The target is the regulatory protein RecX from Portibacter.

Target sequence: MITEFDIKVEKMRKYCLFADRCHRDVRTKLIKDKIYGDELEQIMAVLIEENFLNEERFAKAFVKGKFKQNKWGKKRIMMELKQRGISPYCIRKGFEEISDEEYWEMARKLYEKKFDLVRETDLYKKRQKVLNYMISKGYEYEVVKEFMG

Starting binder: QNSLHSSSLAAFIIEMIAELLERIQELAEKIRNGGDSENAIYEIERAVERLQRAIPHLEKLLKKQQ

Backbone model:
């Protein structure tokens, strides 16, 4: 027999399959749908057991997506994951999706592209403008300084 | 008897599969039209991974109609 609980879980399976979801996303959606307490925890447990919800998978997808799509550096990605309540373990697993080679190559390409676009004749000022841009994207000064040479 | 109710639950997953396929088609159009291909390819990869998880669940629901 199909219960109201079964309908709620199936709706949440759909929610988890449409986009990559973290635990907080699902909890927030359940609360918005006025599902609380033991029922909320039971639905969470079903979704986790069935692998519709997986915090490590979310962290990996988030890191790789923000890096590839938005060209964000690690500082910015880290800040966003922390704000979503992602554990230090899952954050670390997420960053394993980006090799050091990929990270340095993205940073170099972004620096060079921005450098070519900035129309500053003073080389010192030009480098500072590009540095500020790279920091705002979340790249570490220690990485960016290697291109400023 | 339960097959009608299981078919109703399967409708949620079938609808989601259709929505994912529409999104994949839209992303393919972006590539064809010269859009940001790397972003679109990554989004297609994510949507395909979710489809792959949905199919076993749909099969499970349809077997419950037995």
């Amino acid at each position: 027999m199909i219960t109201e609980f079964d309908i709620k879980v199936e709706k949440m399976r759909k929610y988890c399959l449409f986009a990559d979801r973290c635990h907080r996303d699902v909890r927030t959606k359940l609360i918005k749908d006025k599902i609380y307490g033991d029922e909320l925890e039971q639905i969470m447990a079903v979704l986790i057991e069935e692998n519709f919800l997986n915090e490590e998978r979310f962290a990996k997808a988030f890191v790789k997506g923000k890096f590839k799509q938005n060209k964000w550096g690690k500082k910015r990605i880290m800040m966003e994951l922390k704000q979503r309540g992602i554990s230090p373990y899952c954050i670390r697993k997420g960053f394993e999706e980006i090799s050091d080679e990929e990270y340095w190559e993205m940073a170099r390409k972004l620096y060079e592209k921005k450098f070519d676009l900035v129309r500053e004749t003073d080389l010192y000022k030009k480098r500072q403008k590009v540095l500020n841009y790279m920091i705002s994207k979340g790249y570490e000064y220690e990485v960016v300084k290697e291109f400023m040479g | 008897q339960n097959s009608l109710h299981s078919s109703s639950l399967a409708a949620f997953i079938i609808e989601m599969i259709a929505e994912l396929l529409e999104r994949i088609q839209e992303l393919a159009e972006k590539i064809r039209n010269g859009g940001d291909s790397e972003n679109a390819i990554y989004e297609i990869e994510r949507a395909v991974e979710r489809l792959q998880r949905a199919i076993p669940h749909l099969e499970k629901l349809l077997k419950k109609q037995q």

Every structure and binding effect described here was computed rather than measured.

The first mutant, Y42L/E43V/E49R, left predicted binding about where it was. On the binder's second helix, Y42 had hydrogen-bonded to the backbone of target A61 and lain against K64 and G65, whereas leucine sat against K68 and Q69 in a shifted pose. V43 gave up a hydrogen bond to target Q69, and R49 exchanged one like-charged target neighbour, D20, for another, K64. The starting design remained the template.

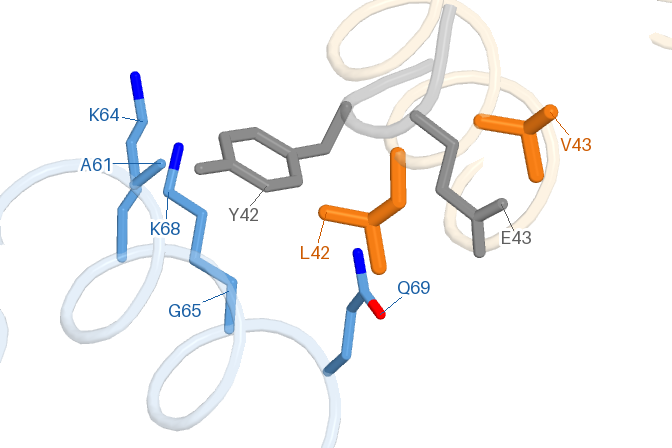
Y42L and E43V near target A61, K64, G65, K68 and Q69, with old side chains gray, new ones orange and target residues blue. Throughout, dashed lines are the polar contacts of just the one model drawn; the text counts only contacts that most of the models share.

In the predictions, L9D/E15Q/N39D appeared neutral. L9, on the first helix, had rested on target I2, D6, I7 and E10. Aspartate gained a salt bridge to target K14 but sat close to the negative E10. Q15 lost its own bridge to K14, and D39 stayed against target Q69. Gains and losses may have cancelled, and the template stood.

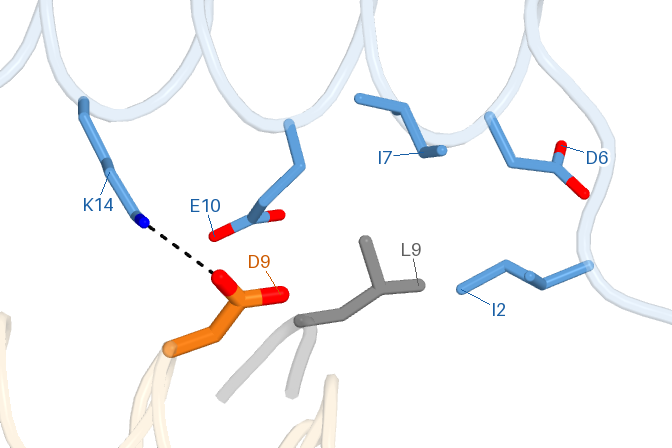
L9D with target I2, D6, I7, E10 and K14.

The binder was next altered by L9F/R50Q/R53M, and its modelled grip loosened. The pose shifted, with F9 spreading over target E10, R13, K14, L17 and F52, and M53 lying on L17 and F52. Q50 kept the arginine's hydrogen bond to the backbone of target L17 but lost its packing there and its salt bridge to D20. That may have outweighed the new hydrophobic contacts, and the mutant was dropped.

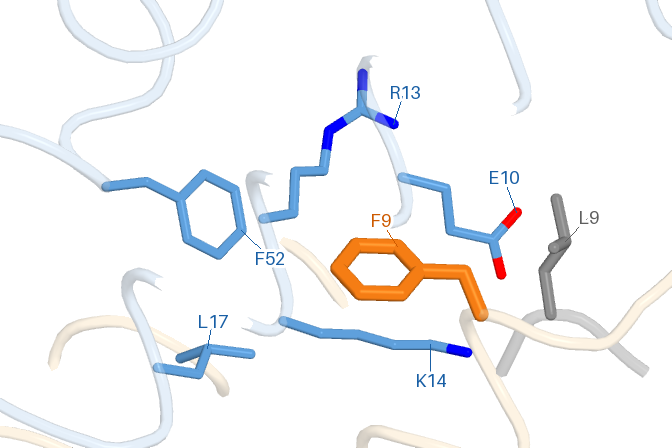
L9F with target E10, R13, K14, L17 and F52, the old binder laid onto the new pose.

E49Q, a single mutation on the second helix, impaired predicted binding and was discarded. Removing a negative charge near target D20 might have been expected to help, but glutamine found no steady partner, and binder R46 stopped packing on target A61. These small changes did not clearly explain the loss.

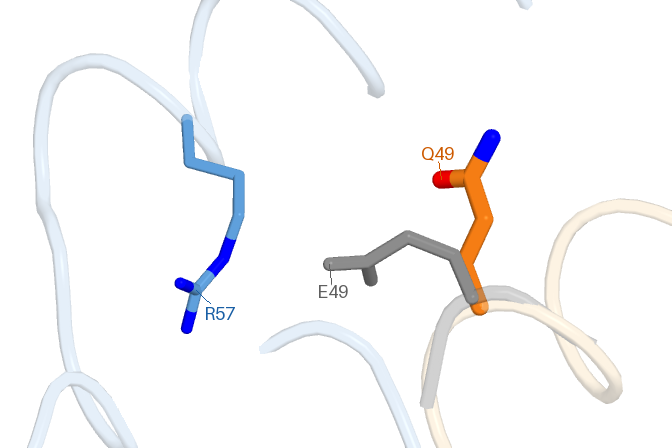
E49Q with target R57.

By the calculations, S6M/L9Y/A54I made little difference. Position 6 had no steady target contact before or after. Y9 left the leucine's site for target R13, while the larger I54 reached target F52 as well as L17. Binder E15 lost its salt bridge to target K14, perhaps offsetting the added packing. The template was unchanged.

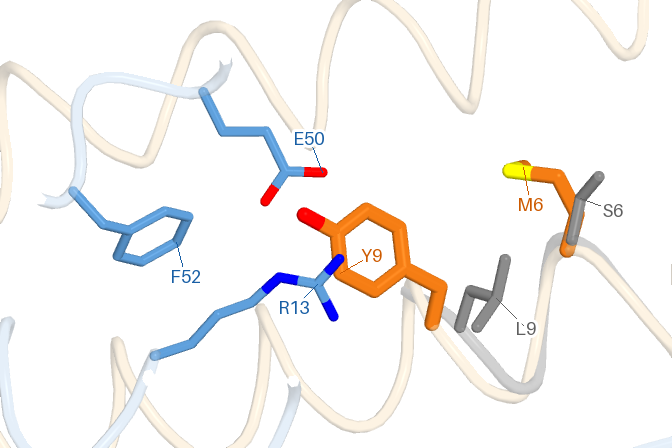
L9Y and S6M with target R13, E50 and F52, the old binder laid onto the new pose.

With D36G/R46K/R53L, the modelled grip weakened sharply, and the mutant was rejected. D36 lay in the loop between the helices, clear of the target. R46 had formed a salt bridge with target D20, and R53 had leaned on target L17 and R57. The mutant could not be placed reliably on the target, so no single mutation could be blamed.

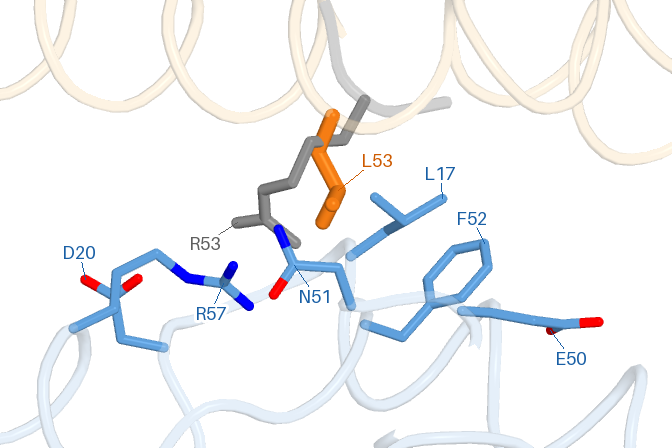
R53L with target L17, D20, E50, N51, F52 and R57.

S37D did not move predicted binding and was not kept. Neither serine nor aspartate, at the start of the second helix, held a contact with the target, so the added charge presumably had little to act on.

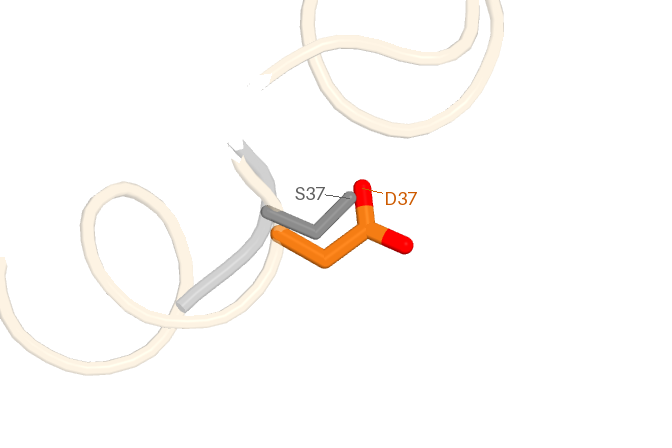
S37D, with no target residue close enough to draw.

R46H appeared to boost binding in the model. Arginine had paired with target D20, but at the price of a positive charge near target R57. Histidine, shorter and mostly uncharged, hydrogen-bonded to D20 instead, probably keeping the useful partner while relieving the repulsion. The pose shifted too, bringing binder L9 onto target R13 and binder F12 onto target K14. This mutant became the template.

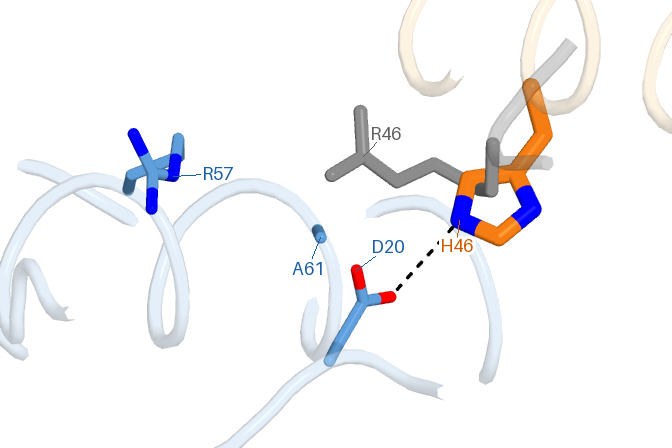
R46H with target D20, R57 and A61.

The new template was altered by I13A/R32A/R53L, and its predicted hold became far weaker. Binder I13 had covered target L17, whereas alanine only grazed E10. Position 32 made no steady contact either way. L53 traded a salt bridge to target D20 for packing on L17, N51 and F52. The pose moved and binder F12 also left L17, so lost hydrophobic cover from the first helix was a plausible cause. The mutant was set aside.

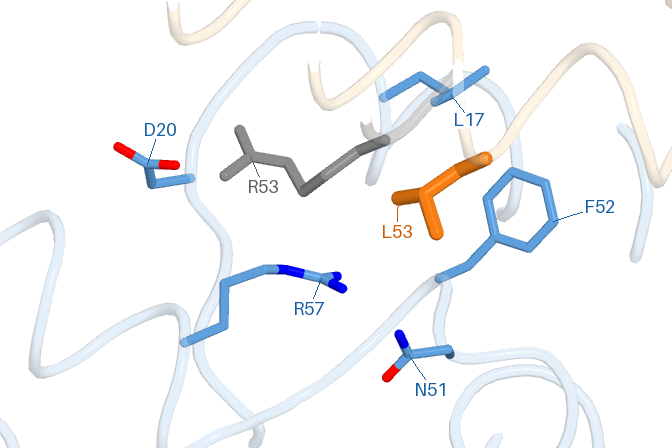
R53L with target L17, D20, N51, F52 and R57.

E38K/Y42E/E45Q severely impaired predicted binding and was dropped. All three positions faced a lysine-rich part of the target: E38 brushed K109, Y42 lay across K64, G65, K68 and Q69, and E45 formed a salt bridge with K64. No dependable pose emerged for the mutant. The reversed charge, the missing ring and the lost bridge could each have contributed.

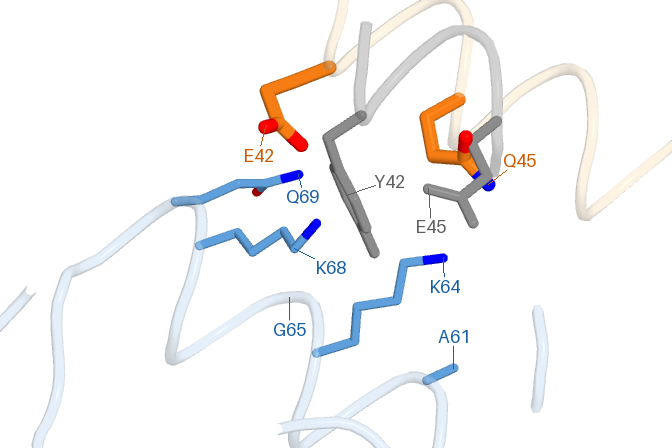
Y42E and E45Q with target A61, K64, G65, K68 and Q69.

In the calculations, M16L/R53L/A54M appeared to strengthen binding. L16 touched target F18 as well as L17, while M54, like the alanine, only skimmed L17. L53 gave up the salt bridge to target D20 but packed on L17 and R57 without bringing a positive charge near the latter. Better hydrophobic cover and less repulsion were likely reasons. R53L had appeared in two much poorer mutants, a reminder that a grouped result says little about any one member. All three mutations entered the template.

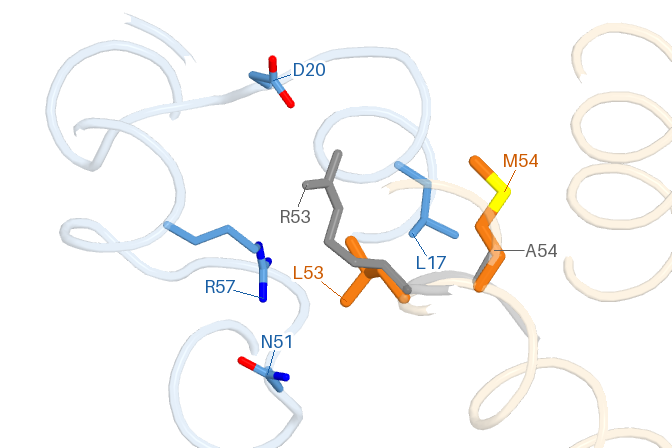
R53L and A54M with target L17, D20, N51 and R57.

The binder was then changed by L4E/H5L/I14K, which tightened its modelled grip. H5 had only brushed target I2 and E10, but leucine settled against I2, D6 and E10. E4 gained a contact with target I2, and position 14 stayed clear of the target. Binder L9 also regained a backbone hydrogen bond to target E10. The start of the first helix seemed better seated, and the three mutations were carried forward together.

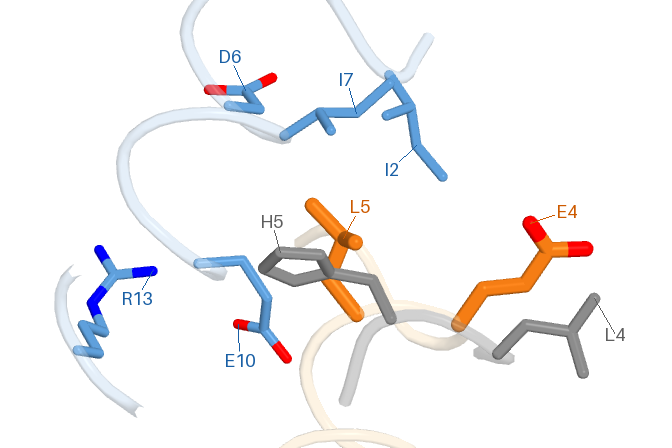
H5L and L4E with target I2, D6, I7, E10 and R13.

N2D/Y42F/R50M greatly reduced predicted binding and was rejected. D2 lost contact with target I2. Y42 had packed along the target from K64 to Q69 and hydrogen-bonded to the backbone of G65, but phenylalanine, lacking the hydroxyl, held no steady contact. M50 could not replace the arginine's hydrogen bonds to the backbone of target L17 and F18. Losing these polar anchors together probably unseated the second helix.

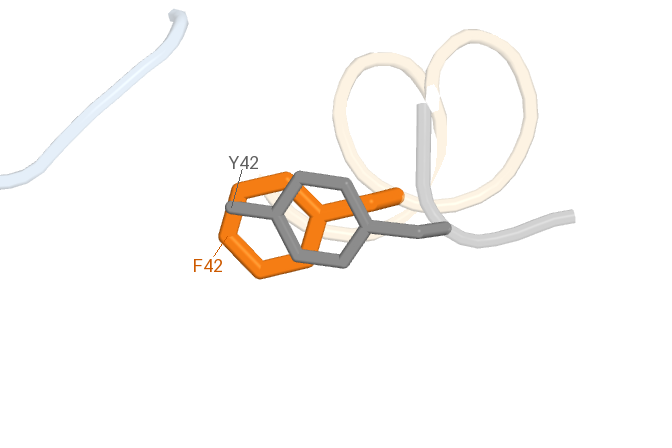
Y42F, with the old binder laid onto the new pose and no target residue close enough to draw.

According to the model, E22K/E29A/K30I was neutral. These first-helix positions had no steady target contact before or after, which probably explained their tolerance. Elsewhere, binder N39 gained a hydrogen bond to target Q69 and binder E45 lost a salt bridge to target K68. The template was retained.

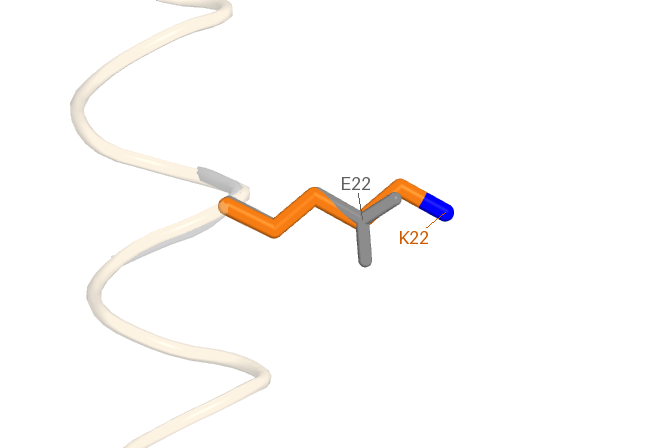
E22K, with no target residue close enough to draw.

E4Q/F12V/Y42F loosened the predicted grip drastically, and the mutant was discarded. E4 had touched target I2, F12 had lain on target K14 and F18, and Y42 had been held by packing and its hydrogen bond to target G65. The mutant had no trustworthy pose. Shrinking one aromatic side chain and removing the hydroxyl from the other may have weakened both helices' footing at once.

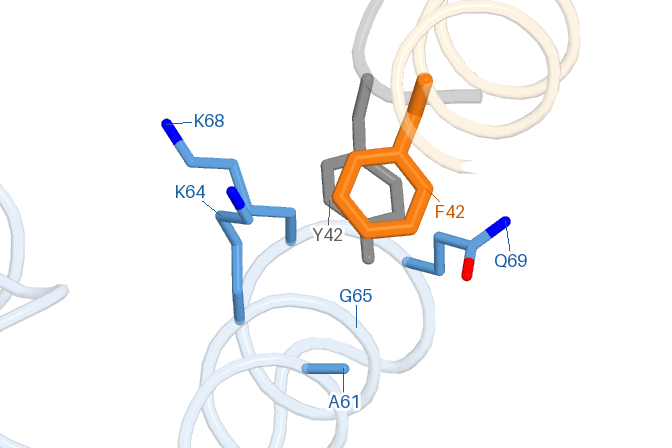
Y42F with target A61, K64, G65, K68 and Q69.

S6I strongly impaired predicted binding and was not adopted. Neither side chain at this first-helix position held a target contact. Binder F12 gained packing on target L17 and binder E45 lost its bridge to target K68, but that bridge had also vanished in a neutral mutant. The contacts did not account for so large a drop.

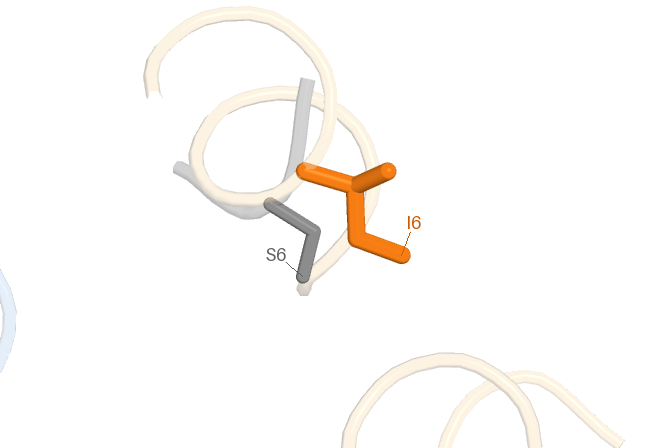
S6I, with no target residue close enough to draw.

In the predictions, N2S/L53F/M54Q appeared to compromise binding badly. S2 kept only a faint contact with target I2. F53 added target L17 to the leucine's contact with R57, and Q54 stayed on L17 while hydrogen-bonding to its backbone. However, binder L5 came away from target D6 and E10, and binder L9 lost its hydrogen bond to E10. The local gains may have cost the first helix its seating, and the template stood.

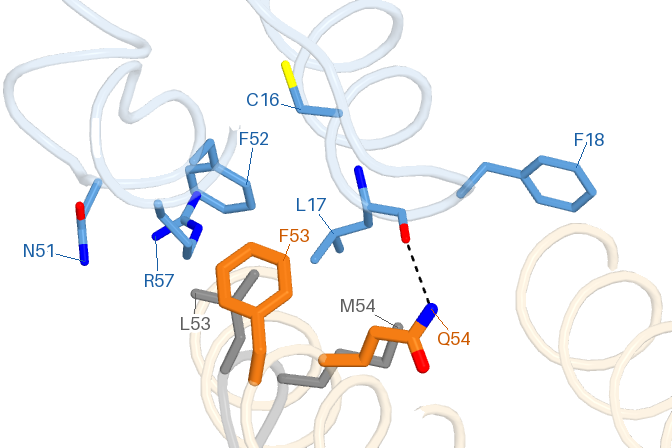
L53F and M54Q with target C16, L17, F18, N51, F52 and R57.

The binder was altered by E38N alone, and its modelled grip became far weaker. E38, early in the second helix, had formed a salt bridge with target K109, which the shorter, neutral asparagine could not do. No reliable pose was found, suggesting that the negative charge helped hold this end of the helix. The mutation was not kept.

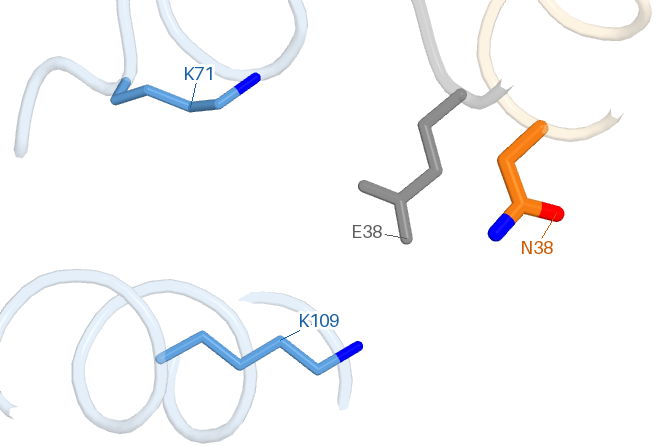
E38N with target K71 and K109.

The best design overall therefore carried L4E/H5L/I14K/M16L/R46H/R53L/A54M. It was predicted to bind far better than the starting design, with a confidently modelled interface.

Final binder: QNSELSSSLAAFIKELIAELLERIQELAEKIRNGGDSENAIYEIEHAVERLQLMIPHLEKLLKKQQ

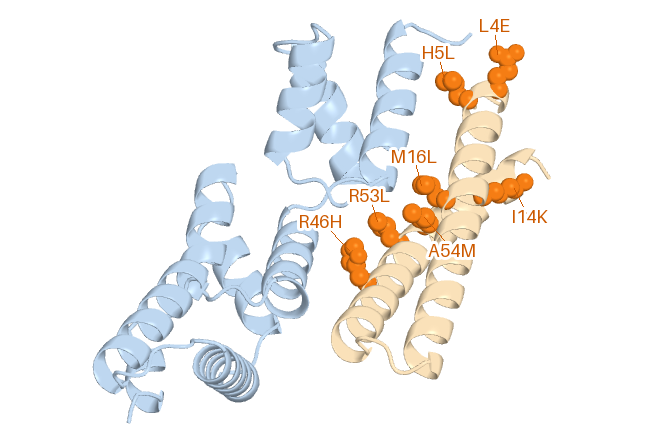
The final complex, with the target pale blue, the binder pale orange and side chains that differ from the start as orange spheres.

The predictions favored a binder that covered target L17 and F18 with hydrophobic side chains, here F12, I13, L16 and M54, while R50 hydrogen-bonded to the backbone of those target residues. Binder L5 and L9 seated the first helix along target I2, D6, E10 and R13. Near target D20 and R57, uncharged residues were preferred: histidine at binder position 46, supported by a single mutation, and leucine at 53, supported only within a group. Target K109, K68 and K64 were met by binder glutamates 38, 45 and 49, and single mutations to amides at 38 and 49 both lowered predicted binding. Tyrosine suited binder position 42, beside target G65, although leucine had been tolerated in an early combination.

The predictions argued against removing those negative charges and, less directly, against shrinking binder F12 or I13 or replacing R50 or Y42 with side chains that lost their contacts. Binder positions 22, 29, 30 and 37 tolerated the changes tried, but S6I showed that a position without target contacts was not necessarily free to change.